Designing a Minibinder for a YwpF-like Protein

How can a small helical protein cover greasy side chains while satisfying the charged groups scattered among them? This is the problem posed by our site on the YwpF-like protein from Staphylococcaceae, where leucines, phenylalanines and a methionine lie among glutamates and lysines.

Target sequence: MKSFKVVELKLEHENNFIILDLIDGIIINKEKQEDPWLVEISTSTDFKDILQDHVGTEMEMLVTITRHSNEPARFKGVFNEMNEIDNALSLIFNGKIIVQGPHYAEDLLSHLLDEGYEQEKLLNEFKAMMESKAEIKTSDD

Starting binder, 75 residues: NESAAARRRRGLRSVLLKYLEPAQKKIKKLQAQIEELEKKDEGDEDAKLAKMIAKISLNFYQNAYAAVMKQAKKA

Predicted starting complex, target first:
Amino acid sequence: MKSFKVVELKLEHENNFIILDLIDGIIINKEKQEDPWLVEISTSTDFKDILQDHVGTEMEMLVTITRHSNEPARFKGVFNEMNEIDNALSLIFNGKIIVQGPHYAEDLLSHLLDEGYEQEKLLNEFKAMMESKAEIKTSDD
Amino acid sequence: NESAAARRRRGLRSVLLKYLEPAQKKIKKLQAQIEELEKKDEGDEDAKLAKMIAKISLNFYQNAYAAVMKQAKKA
């Protein structure tokens, strides 16, 4: 088991990212398991209302590890626990680091063009999705 | 005289080409970060993880650069 400091966590919520107010955070590589990464976060109780309905669900997030200047990892995990402890929330996620496939940019571009994006709107959205590496979500149709 | 379809293709090519510069800057930044991390001791677990993540991201942006270039040539 290896543990690392989490210095920033951005949770995907309603098609946006929420930057959690980190009091502390660790990510642990459990190594020999299917979902080998455990993320434990201490954050402000101000986030309770946003988070409470998501316990037990799968969430995606960007996790910056060790140094703020490091490249963030995209993590997909189950939000297993939220506990309120003396003016803080303790959050536990279990999951995996996501590696985007070699065709992500091609697929994203095709998706945005099919959705009718053009000109600067296309460029801005393409850039934003390439930075977040968010899952390309097809419409409900 | 330029058709509406030709204007749309030229506009698309222009947008795609605008992405290539920030993509190349990101690629060079990641290559520099990986080079620095390669200098760390093999027992430095933080550097190993940071390097793994940076290499994943480098491959991602290199694939993106190639895909955008390919699409810009079609437009």

All structures and outcomes here are computed predictions, not laboratory measurements. At the start, binder helix 1 meets target L109, L123 and F126, while helix 2 runs from target F4 past E71 to M130. We compare each mutant with the parent sequence, meaning the best design so far, and carry mutations forward only when it is replaced.

1. For binding to the target, is the L16F/Q71G mutant an upgrade or a downgrade? Result: Neither; a predicted sideways move. Binder L16 and Q71, on different helices, both rest against target L109. The phenylalanine only grazes it and the glycine loses contact. New interactions from binder R8, including a salt bridge to target D114, may compensate.

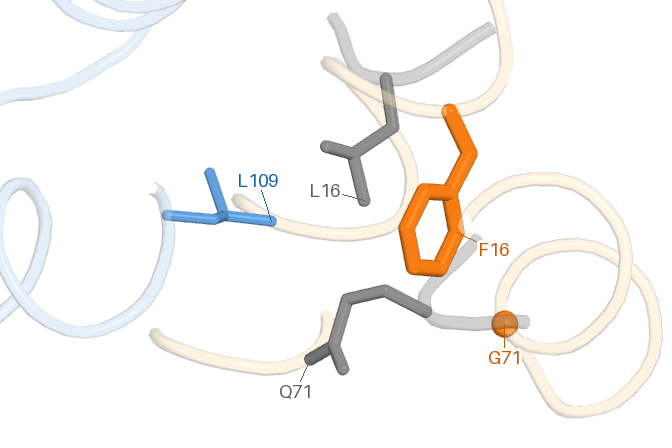
Q71G and L16F beside target L109, with old side chains gray, new ones orange and target residues blue. Dashes in these pictures mark polar contacts in a single prediction; only those that persist from model to model count as bonds in the text.

2. Would E45D with V68Y compromise the binder's hold? Result: Unlikely; the modelled hold stays about the same. The shorter acid at binder position 45 keeps target K2 and F4 as neighbours and forms a salt bridge with K2. The tyrosine reaches target A105 as well as F126, while binder Q71 leaves target L109.

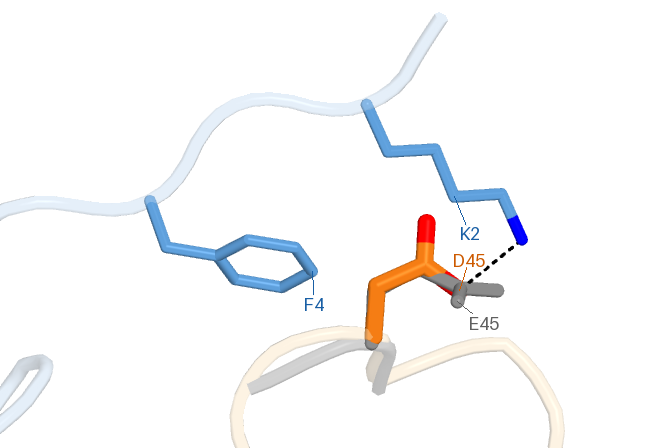
E45D beside target K2 and F4.

3. What happens to affinity when Y19F and A64V are introduced? Result: Predicted affinity holds steady. Without its hydroxyl, the binder's ring keeps target F126 but trades K127 and M130 for L123. The valine settles against target A105 and M130, which alanine only brushes, so gains and losses may cancel.

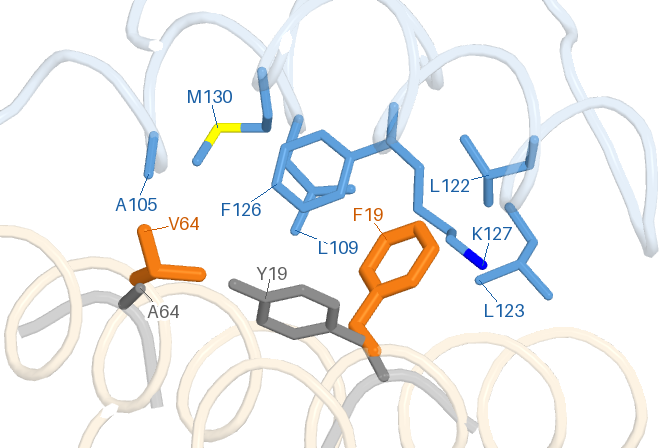
Y19F and A64V among target A105, L123, F126, K127 and M130.

4. Would A4P with E45D tighten or loosen the grip? Result: Neither, by prediction. Binder position 4 makes no lasting contact as alanine or proline. Binder D45 again pairs with target K2 without evident benefit, perhaps because water competes well for both charges.

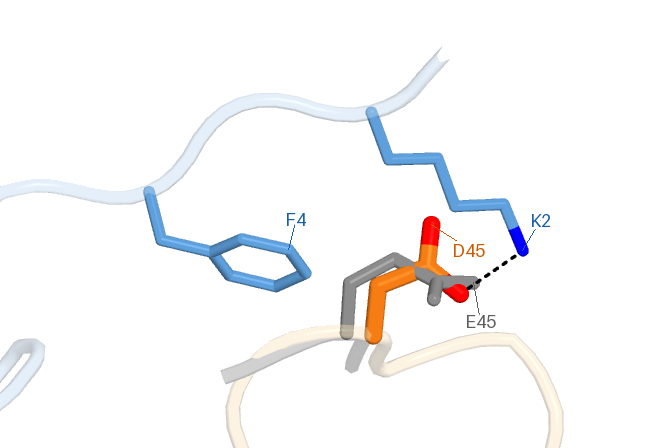
E45D with target K2 and F4.

5. Is the S57R/Y61G mutant an upgrade or a downgrade? Result: A large predicted downgrade. Binder S57, in helix 2, hydrogen-bonds to target E71, whereas the long arginine hardly engages it despite its opposite charge. Glycine removes both the packing and the backbone hydrogen bond between binder Y61 and target M130, and may destabilize the helix. Either mutation could be responsible.

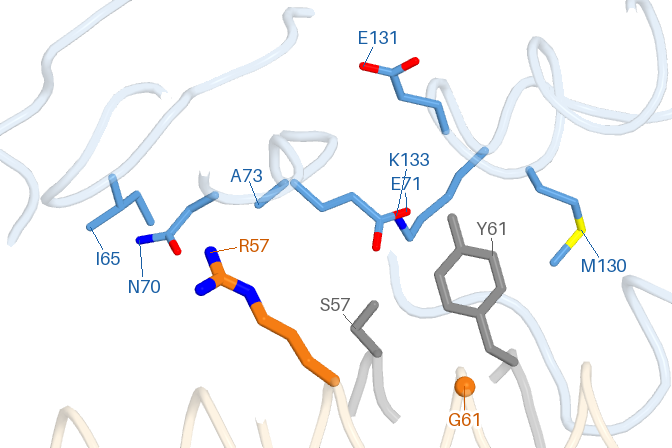
S57R and Y61G near target N70, E71, A73 and M130.

6. Would D46F with S57D compromise the hold? Result: Yes, a weaker hold is predicted. The phenylalanine lies against target F4, K5 and T66 but cannot keep the aspartate's hydrogen bond to T66. Binder D57 gains a salt bridge to target K133, yet puts negative charge beside target E71, plausibly replacing a hydrogen bond with repulsion.

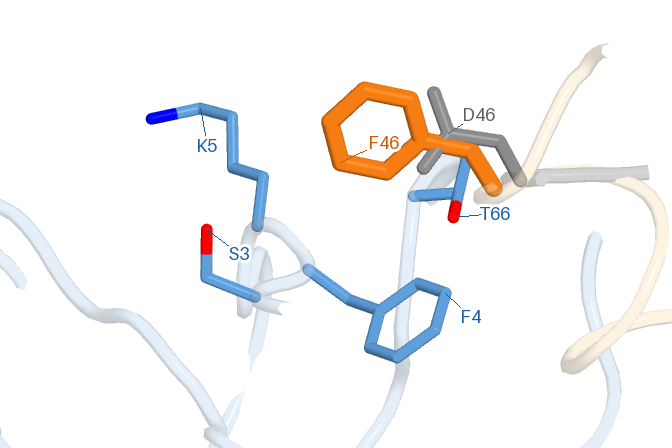
D46F beside target F4, K5 and T66.

7. What happens to affinity with Y19W and E45D? Result: Predicted affinity rises, and both mutations enter the parent sequence. In helix 1, tryptophan meets the same target F126, K127 and M130 as tyrosine, but offers a broader ring. Binder D45 forms its salt bridge to target K2. Since mutants 2 and 4 carry that bridge without gain, the tryptophan is the likelier cause.

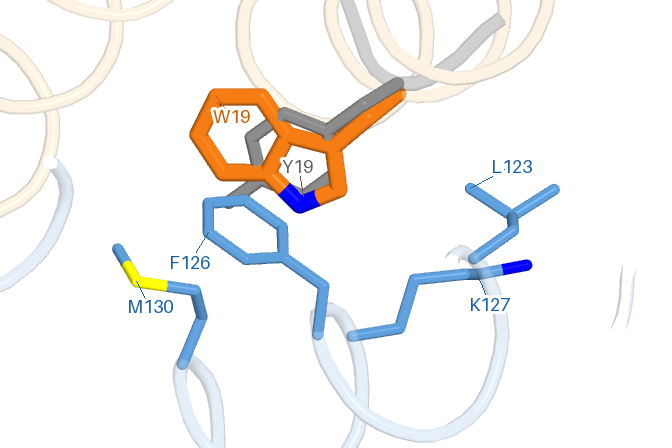
Y19W against target L123, F126, K127 and M130.

8. Would V15T with A50L tighten or loosen the grip? Result: Loosen it, as modelled. Threonine keeps valine's target neighbours, Q119, L122 and L123, but brings a hydroxyl to a largely greasy patch. Binder A50 scarcely reaches target N70, whereas leucine presses on both N70 and I65. Buried polarity or crowding could explain the loss.

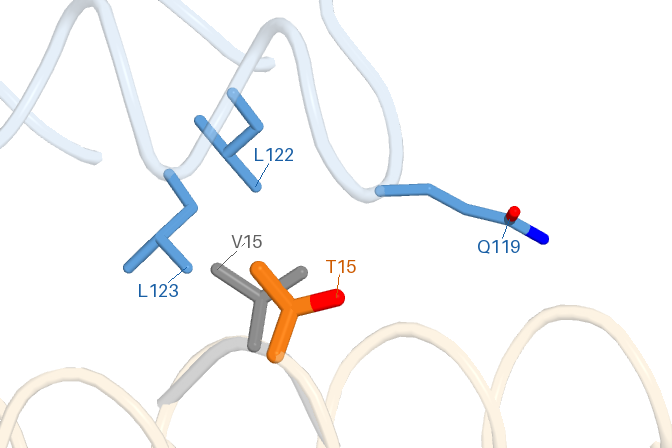
V15T beside target Q119, L122 and L123.

9. Is the Q33S/A64K mutant an upgrade or a downgrade? Result: A large computed downgrade. The short serine loses glutamine's hydrogen bond to the backbone of target S69. The lysine bonds to the backbone of target G101 and P102, but lies against Y104, A105 and M130, where shedding water from its charge may be costly.

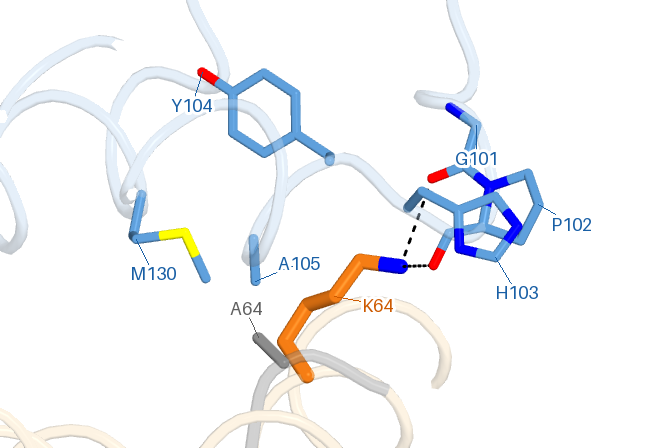
A64K among target G101, P102, Y104, A105 and M130.

10. Would W19Y with K28E compromise the hold? Result: Yes, the hold is expected to weaken. Tyrosine keeps target F126 and K127 but here loses M130. Binder position 28 stays clear of the target with either charge, which points to the smaller ring, although a longer-range electrostatic effect remains possible.

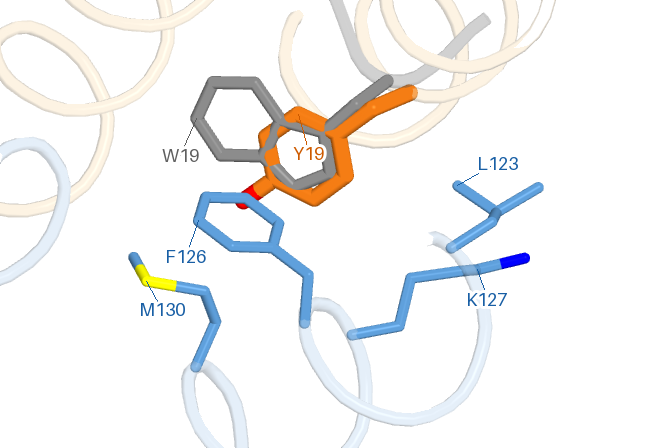
W19Y against target L123, F126, K127 and M130.

11. What happens to affinity with V15F, L49M and F60V? Result: Predicted affinity falls. Binder F15 loses target Q119, while the flexible methionine retains leucine's contacts with target F4, W37 and I65. Binder V60 no longer reaches target K133, and its branched shape generally suits helices poorly. We cannot separate these effects.

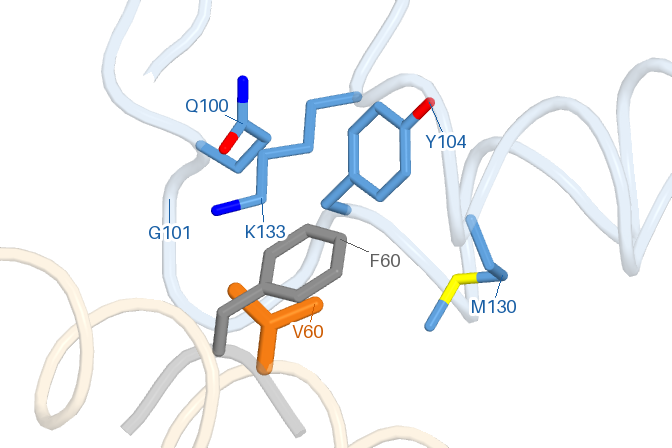
F60V near target Q100, Y104, M130 and K133.

12. Would L49Y with S57Y tighten or loosen the grip? Result: Loosen it greatly, by prediction. Binder Y49 exchanges target I65 for N29. Binder Y57 bonds to the backbone of target R74 but gives up serine's hydrogen bond to target E71. Packing also disappears at binder D46, I53 and N63, suggesting that the bulky rings displace helix 2.

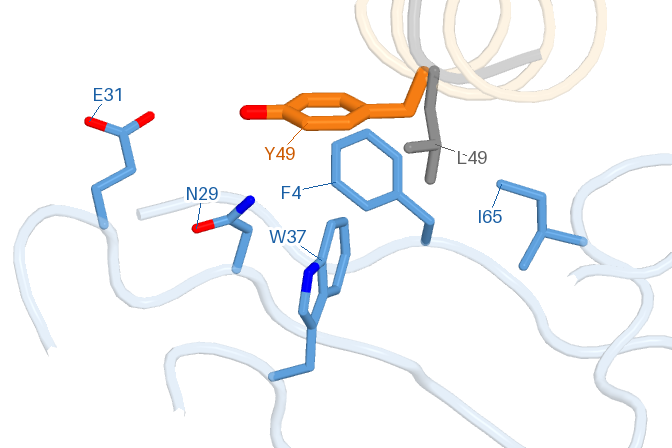
L49Y among target F4, N29, W37 and I65.

13. Is the R8N/W19Y/S57H mutant an upgrade or a downgrade? Result: A large predicted downgrade. Binder position 8 has no stable partner before or after, and the tyrosine again loses target M130. Histidine hydrogen-bonds to the backbone of target P72 instead of to E71. The drop exceeds that of mutant 10, which casts suspicion on S57H.

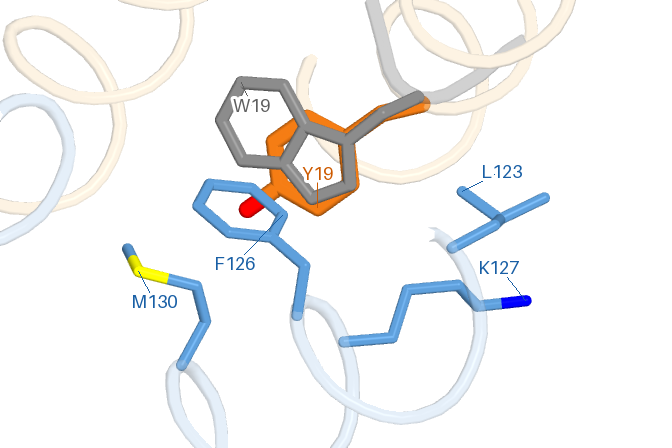
W19Y beside target F126, K127 and M130.

14. Would N63E with A64I compromise the hold? Result: Yes, severely, as modelled. Glutamate stays against target P102, as asparagine does. Isoleucine presses on target A105 and M130, and binder Y61 loses its bond to the M130 backbone. Valine is tolerated in mutant 3, so isoleucine may exceed the available room, though the new charge could also matter.

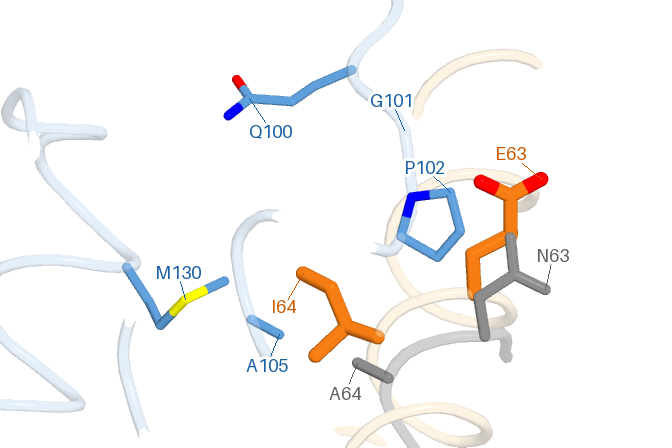
A64I and N63E near target P102, A105 and M130.

15. What happens to affinity with A50L, I56F and F60P? Result: Computed affinity falls. The leucine again meets target I65 and N70, and binder position 56 stays on target V99. Proline only skims target Y104 and M130, which phenylalanine covers. Lacking a backbone NH, it may also distort helix 2.

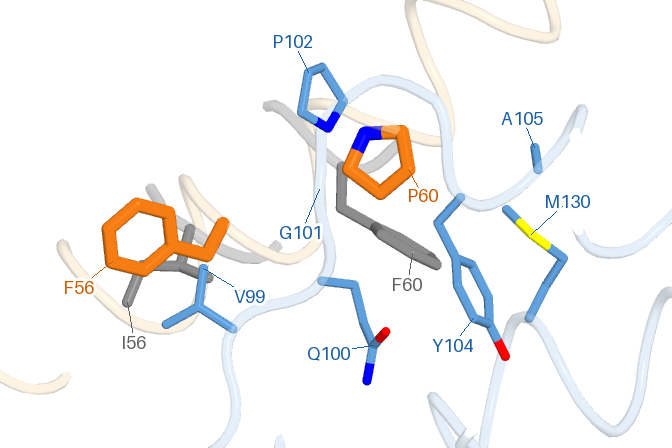
F60P and I56F near target V99, Y104 and M130.

16. Would W19Y with A50N tighten or loosen the grip? Result: The predicted grip loosens. Asparagine adds hydrogen bonds to target T66 and the I65 backbone, which alanine's methyl cannot make. These apparently fail to offset the losses at target M130, which parts from binder position 19 and no longer bonds to binder Y61.

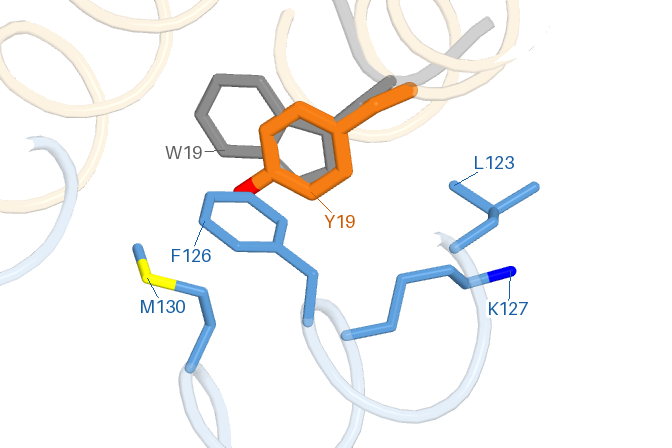
W19Y with target L123, F126, K127 and M130.

17. Is the I53F/Q71M mutant an upgrade or a downgrade? Result: Neither; a modelled sideways move. Binder F53 keeps target A73 and swaps E71 for the greasy I65 and I97. Methionine meets target L109 just as glutamine does. The better hydrophobic match brings no clear gain, and the contacts do not say why.

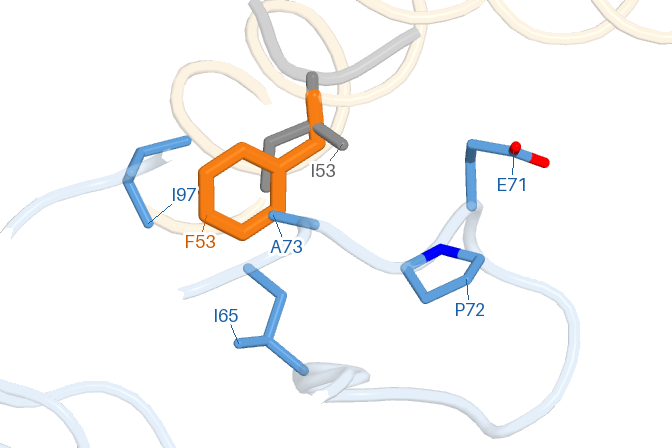
I53F among target I65, E71, A73 and I97.

18. Would P22H, F60L and A67V compromise the hold? Result: Unlikely; the hold is predicted to tighten, and all three enter the parent sequence. Histidine reaches target K127, which proline does not, and may regularize helix 1. Leucine releases target Q100 but keeps Y104, M130 and K133, while valine stays on target E106. Binder K26 gains a salt bridge to target E131, and binder S57 a hydrogen bond to target K133. The credit belongs to the set.

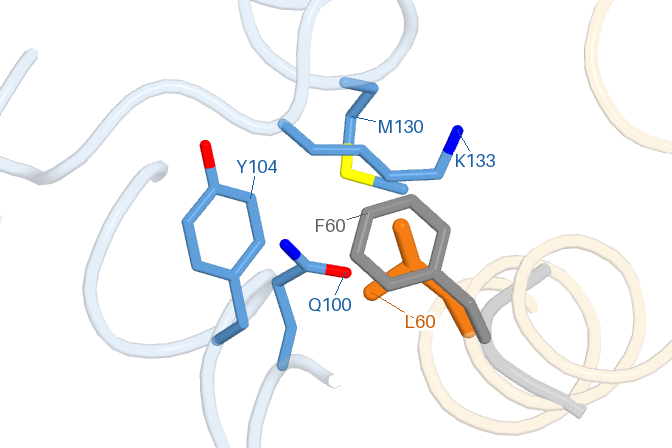
F60L near target Q100, Y104, M130 and K133.

19. What happens to affinity with V15M, H22D and S57K? Result: Predicted affinity falls sharply. Methionine trades target L122 for E120, aspartate forms a salt bridge with target K127, and lysine pairs with target E71 and E131. However, the serine's hydrogen bonds go, as does the bond from binder Q33 to target S69. Charge pairing apparently cannot rescue a poorer fit.

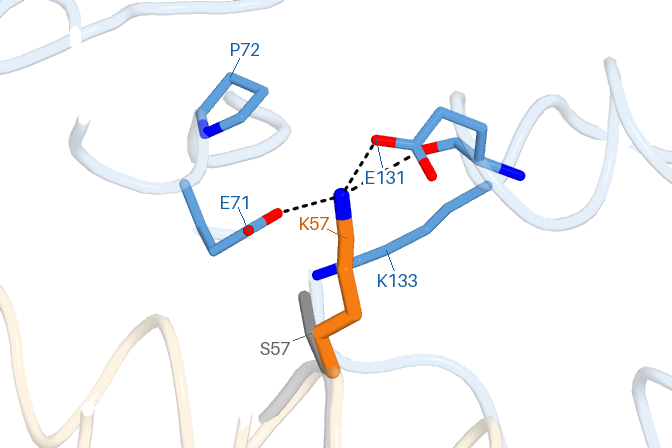
S57K among target E71, P72, E131 and K133.

The best design overall is mutant 18, which carries Y19W, P22H, E45D, F60L and A67V. It is predicted to bind far better than the start, with a confidently modelled interface.

Final sequence: NESAAARRRRGLRSVLLKWLEHAQKKIKKLQAQIEELEKKDEGDDDAKLAKMIAKISLNLYQNAYAVVMKQAKKA

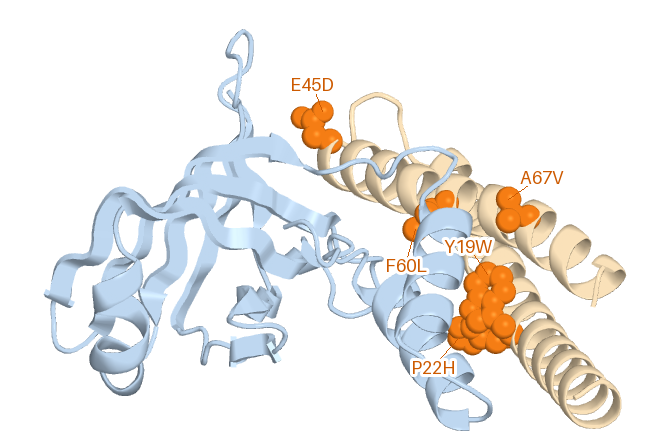
The final complex, with the target pale blue, the binder pale orange and side chains that differ from the start as orange spheres.

So what does this target want? On binder helix 1, the predictions favor valine at 15 against target L122 and L123, and a broad tryptophan at 19 over target F126 and M130. On helix 2, they favor leucine at 49 against target F4, W37 and I65, and leucine at 60 beside target Y104, the latter in combination with binder H22 and V67.

For the polar contacts, they favor a small serine at binder position 57 bonded to target E71: every replacement fares worse, although each comes with other mutations. The favored designs also keep binder Q33 bonded to target S69 and binder D46 to target T66. With the same caution, the predictions argue against enlarging binder A50, going beyond valine at 64, or putting proline or glycine at 60 and 61, respectively. An extra salt bridge appears to be a poor reason to disturb a side chain that already fits.